Interviewer: How does a binder cover a hydrophobic patch while accommodating the charges around its rim? That is the problem this HPt domain-containing protein poses for a 74-residue minibinder.

The target sequence is MTAACLIDLDHLDLYVAGDDALRDEILGIFETQAEMWAGLLDPSAEDAAWRDAAHALKGAARGVGAWQLGELCARAETLVGLARRREERAQLLEELRRTGRETIAEIRRLRDAA

The starting binder is MTIEEKILRIIKELPPEERGLFFALLMARRGPADSPERIRLLLRTLERLRRARTEEEIERIIEEAKAEWDRLAQ

Designer: The binder lays its second and third helices over that patch, with the first along one edge. Every structure and binding verdict here is a computed prediction, not a measurement.

Interviewer: Would I10Q/L43V be a gain or a loss for binding?

Designer: A large predicted loss. Originally, I10 in helix 1 rests on target Y15, and L43 in helix 3 on target W37 and D52. The variant cannot be placed reliably. Lost hydrophobic packing is plausible, but neither mutation can be singled out.

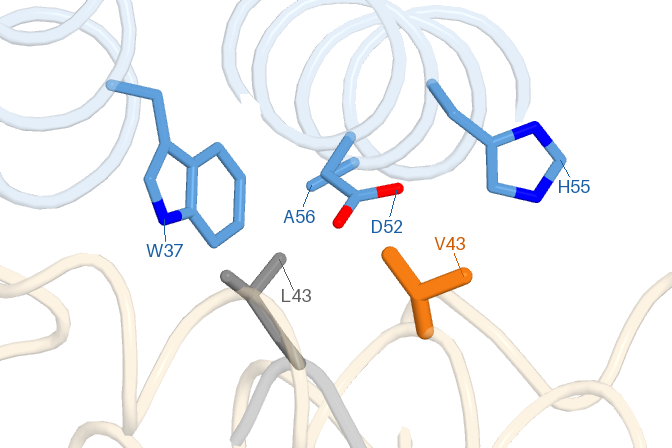
L43V is shown with the old side chain gray, the new one orange, and target W37, D52, H55 and A56 blue. Throughout, dashed lines are the polar contacts of just the one model drawn; the text follows the consensus of the predictions, so the two can differ.

Interviewer: Would R50E make the binder better?

Designer: Probably, yes, by a lot. Both side chains lie against target H55 from helix 3 and hydrogen-bond to it, so that contact alone doesn't explain it. Glutamate may suit the local charge better. R50E becomes the baseline.

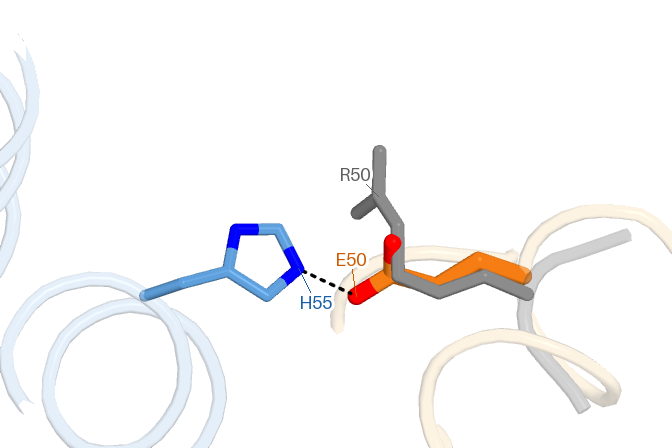
R50E is shown beside target H55.

Interviewer: Does A24M/L42R make this a better binder?

Designer: No, a far worse one is predicted. In helix 2, methionine keeps alanine's contact with target Q33 and reaches W37. In helix 3, L42 sits against that tryptophan, whereas arginine only grazes it. Crowding or a charge near hydrophobic surface could be responsible.

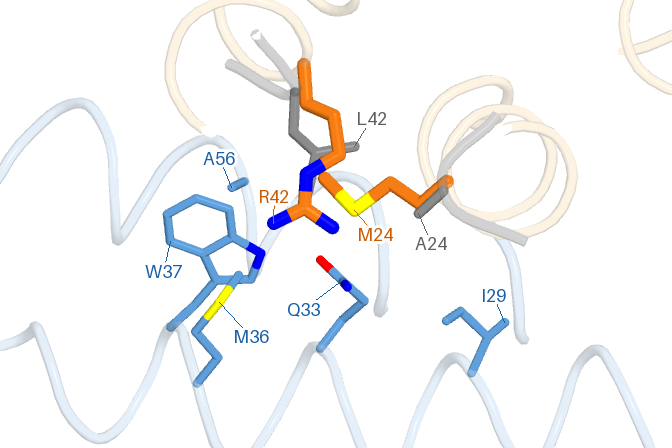
A24M/L42R is shown with target Q33, M36 and W37.

Interviewer: Is I3K an upgrade or a downgrade?

Designer: Neither; a predicted sideways move. This helix 1 position exchanges packing against target L22 for a salt bridge to target E25, apparently an even trade. The baseline keeps I3.

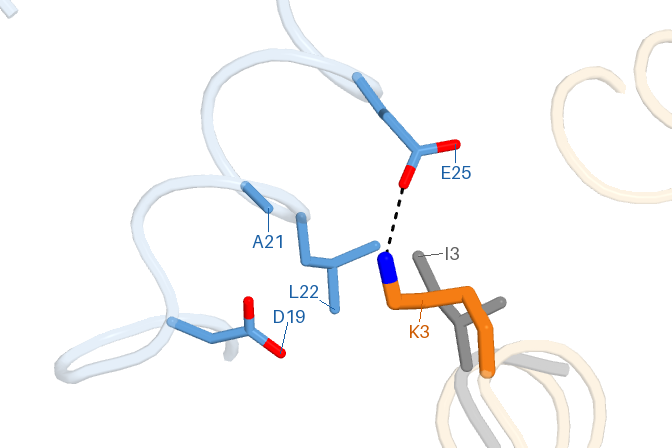
I3K is shown near target L22 and E25.

Interviewer: Is binding gained or reduced with L14F/L25E?

Designer: Sharply reduced, in the prediction. The loop phenylalanine retains target Y15 and adds G63. In helix 2, L25 covers target E25, I26 and I29, while glutamate keeps only I29. An acid near the target's own E25 is the likelier culprit, though this round doesn't isolate it.

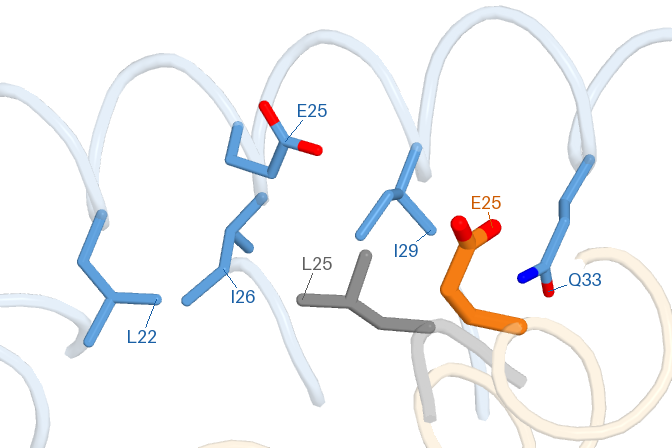
L25E is shown with target E25, I26 and I29.

Interviewer: Would L43I be a gain or a loss?

Designer: Neither one, as modelled. Isoleucine meets target W37 and D52 just as leucine does, with the same hydrophobic bulk. L43 stays.

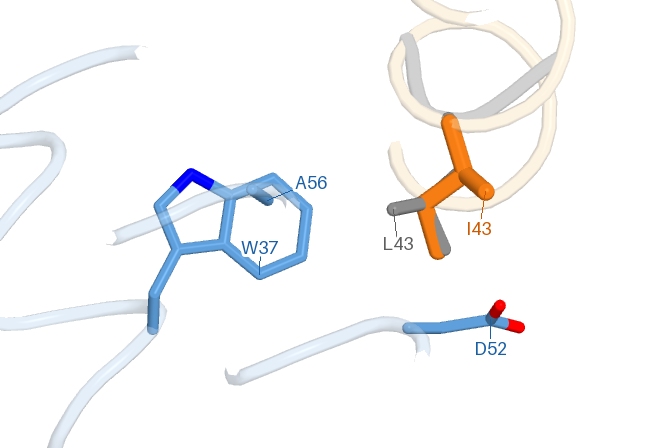
L43I is shown beside target W37 and D52.

Interviewer: Would I10T/A24L improve the binder?

Designer: Probably not; it looks much worse. Position 10 still touches target Y15, and position 24 target Q33, so their contacts give no clear cause. Threonine offers less hydrophobic surface, and leucine may crowd helix 2: as in the A24M round, binder L21 loses target Q33.

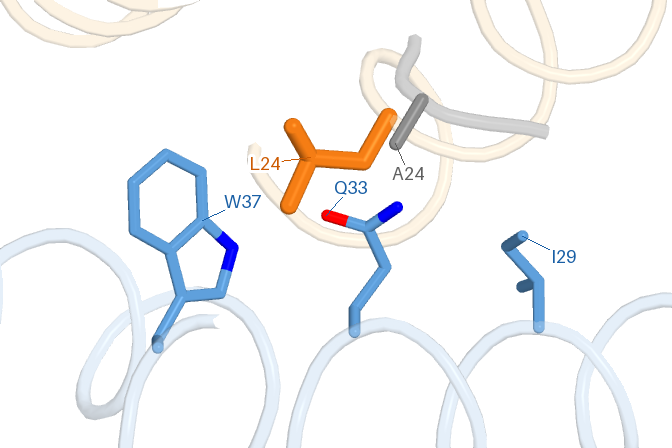
A24L is shown with target I29, Q33 and W37.

Interviewer: Does L14Y make it a better binder?

Designer: No, it's predicted to be no different. Tyrosine keeps target Y15, reaches H11 and hydrogen-bonds to the G63 backbone. Meanwhile binder I10 loses target Y15, one of several losses that may cancel the benefit. The baseline stands.

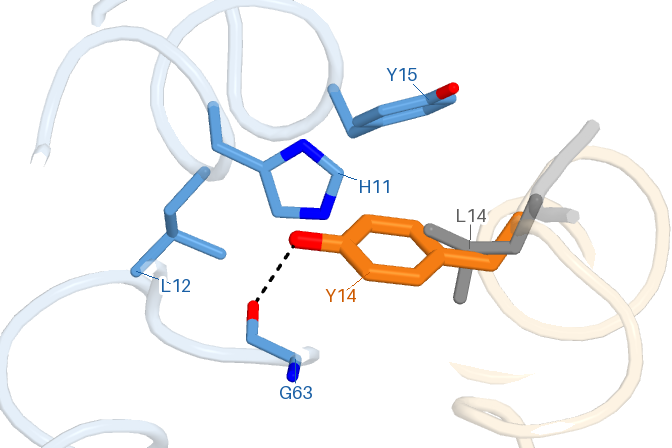
L14Y is shown among target H11, Y15 and G63.

Interviewer: Is R29Y an upgrade or a downgrade?

Designer: Neither, by the prediction. R29 in helix 2 forms a salt bridge with target E25, which tyrosine merely brushes. That bridge seems dispensable, perhaps because water competes for the charges. R29 remains.

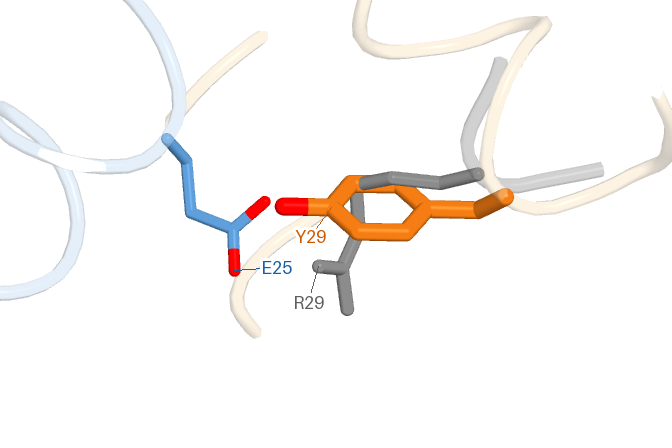
R29Y is shown beside target E25.

Interviewer: Is binding gained or reduced with E18M/E50T?

Designer: Predicted binding is reduced. In helix 2, methionine keeps target R62 and adds W67, but gives up G63 and the hydrogen bond to H11. The short threonine loses the hydrogen bond to target H55. Either missing polar interaction could matter.

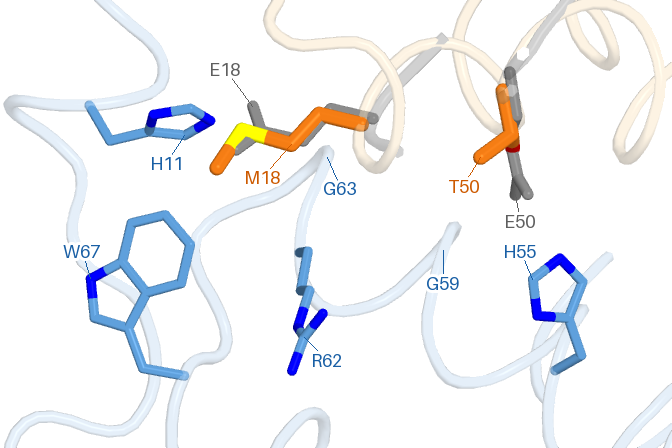
E18M/E50T is shown with target H11, H55, R62 and W67.

Interviewer: Would L14A/E47K be a gain or a loss?

Designer: A predicted gain. Alanine still touches target Y15. In helix 3, E47 holds a negative charge close to target D52, and lysine makes a salt bridge there instead. Turning repulsion into attraction is the likely reason, although neither mutation appears alone. Both join R50E in the baseline.

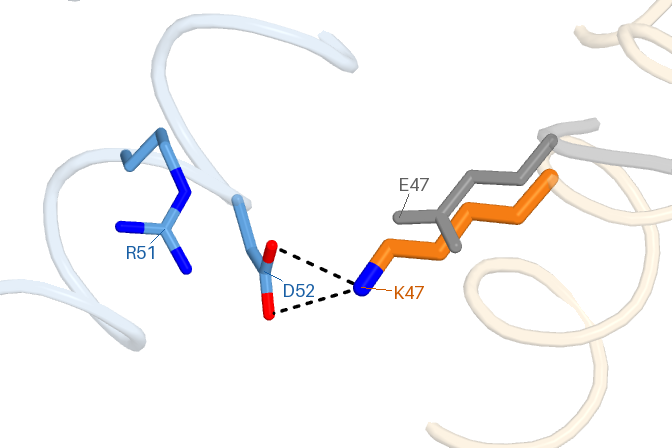
E47K is shown near target R51 and D52.

Interviewer: Would L25R make the binder better?

Designer: Probably not; it looks worse. Arginine gains a salt bridge to target E25 and keeps I29, but loses leucine's contact with I26. Even a complementary charge seems a poor substitute for a hydrophobic side chain here.

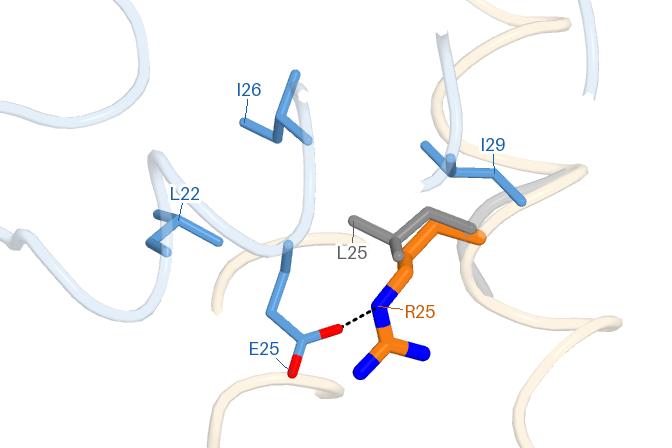
L25R is shown with target E25, I26 and I29.

Interviewer: Does F22V give a better binder?

Designer: No, a worse one, as computed. From helix 2, the phenylalanine ring spans target Y15, I26 and G63. Valine makes no lasting contact, presumably because it is too short.

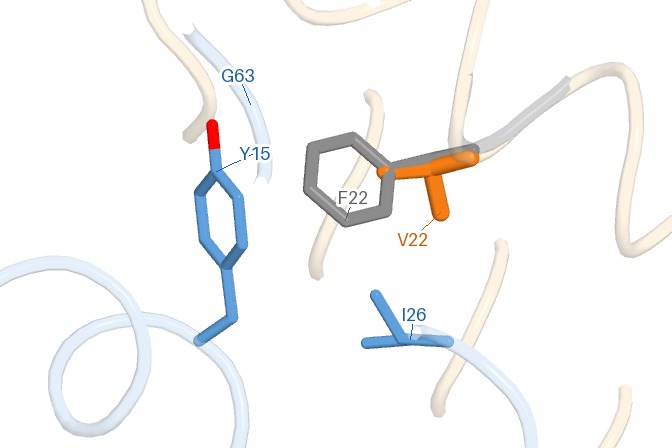
F22V is shown with target Y15, I26 and G63.

Interviewer: On this baseline, is L43I an upgrade or a downgrade?

Designer: Again a predicted sideways move. Both residues rest against target W37 and D52, suggesting that the position tolerates different branching at this size. Leucine is retained.

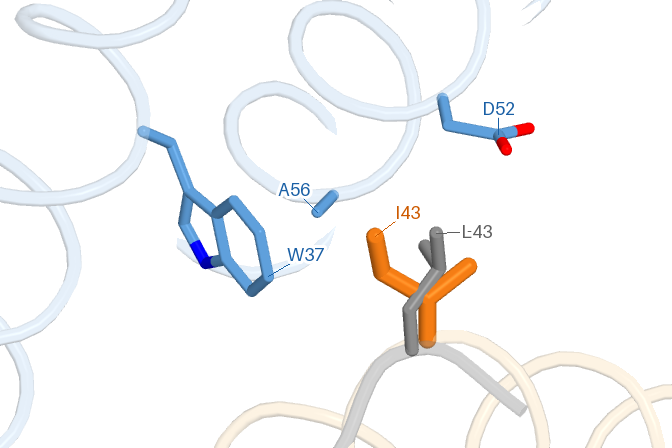
L43I is shown with target W37, D52 and A56.

Interviewer: Is binding gained or reduced with L25V?

Designer: Neither; it's expected to be about the same, so L25 stays. Valine is smaller but preserves the contacts with target E25, I26 and I29. Hydrophobic character appears to matter more than exact size.

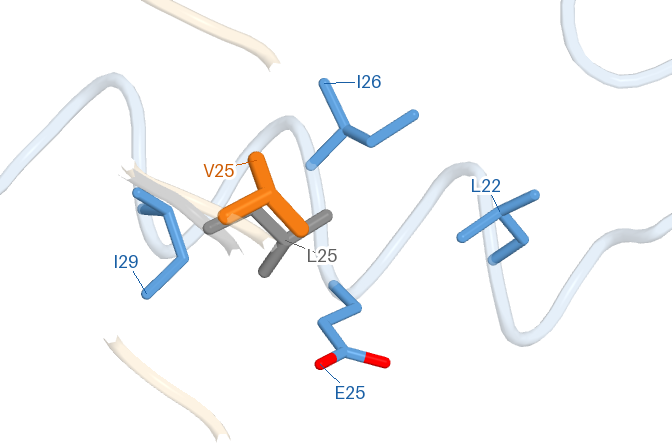
L25V is shown beside target E25, I26 and I29.

Interviewer: Would K6L/E50A be a gain or a loss?

Designer: A modelled loss. In helix 1, leucine keeps target L22 but cannot replace lysine's salt bridge to D19. Alanine lets go of target H55 altogether. Two polar interactions vanish together, so their shares are unknown.

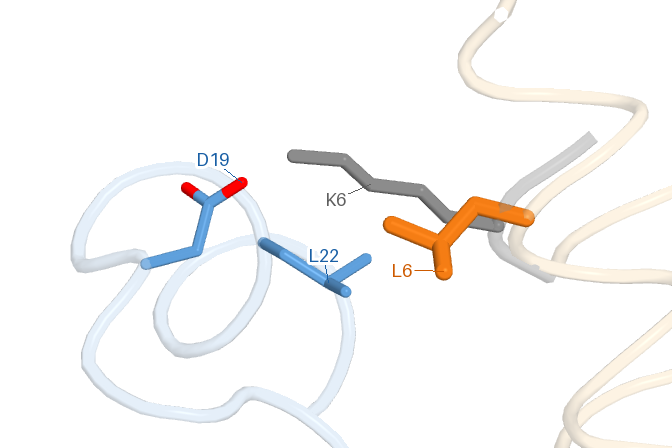
K6L is shown near target D19 and L22.

Interviewer: Would I3F make the binder better?

Designer: Probably not; it looks unchanged. Isoleucine touches target L22 and E25, and phenylalanine only E25. Together with I3K, this suggests a permissive position. The baseline holds.

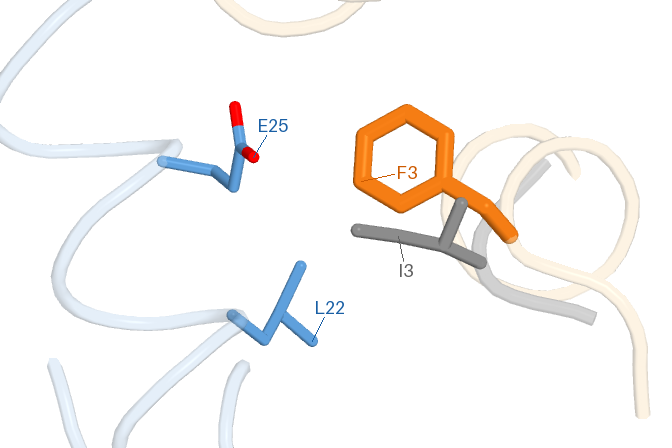
I3F is shown with target L22 and E25.

Interviewer: Does L25D/L43F make this a better binder?

Designer: No, it's predicted to be far worse. Aspartate loses target I26 and brings a negative charge close to target E25. Phenylalanine keeps target W37 and D52, though its bulk may carry a cost. Repulsion and poorer packing at position 25 would fit the L25E round, but both acids come with a second mutation.

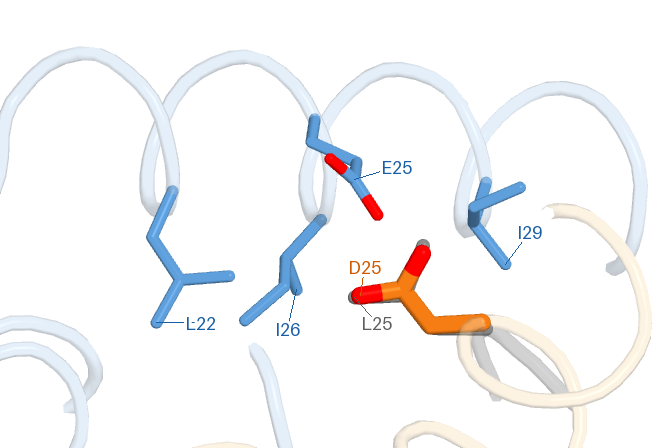
L25D is shown beside target E25, I26 and I29.

Interviewer: Which design comes out best overall?

Designer: The L14A/E47K/R50E variant, which is predicted to bind far better than the start and has a confidently modelled interface.

Its sequence is MTIEEKILRIIKEAPPEERGLFFALLMARRGPADSPERIRLLLRTLKRLERARTEEEIERIIEEAKAEWDRLAQ

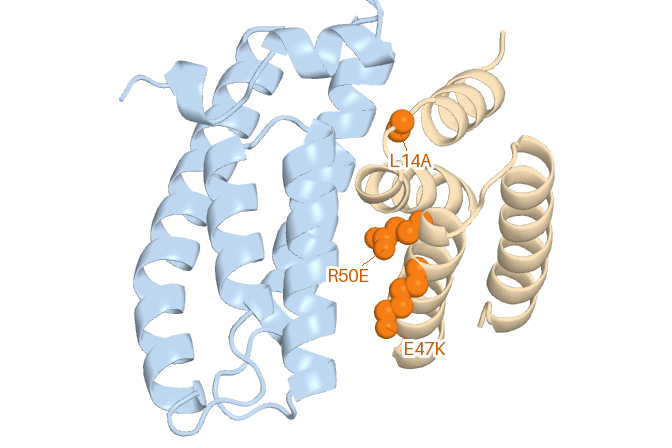
The whole complex is shown with the target pale blue, the binder pale orange, and the side chains changed by L14A/E47K/R50E as orange spheres.

Interviewer: What does this target want from a binder?

Designer: The predictions favor a hydrophobic centre. On helix 2, that means a large side chain like F22, an aliphatic one at 25 and probably a small one at 24. Binder L21, never varied, lies against target I29, F30 and A60. On helix 3, leucine or isoleucine at 43 covers target W37, flanked by binder I39, L42 and L46. Binder I10 adds packing against target Y15.

Around the rim, they favor matched polar partners, most clearly binder E50 at target H55. Paired mutations also point to binder K47 at target D52, binder K6 at target D19 and binder E18 at target H11. Binder positions 3, 14 and 29 look more forgiving.

They disfavor a charge at binder position 25, a short side chain at 22 and arginine at 50. With less certainty, they also argue against bulk at 24, polar residues at 10, arginine at 42 and an acid at 47.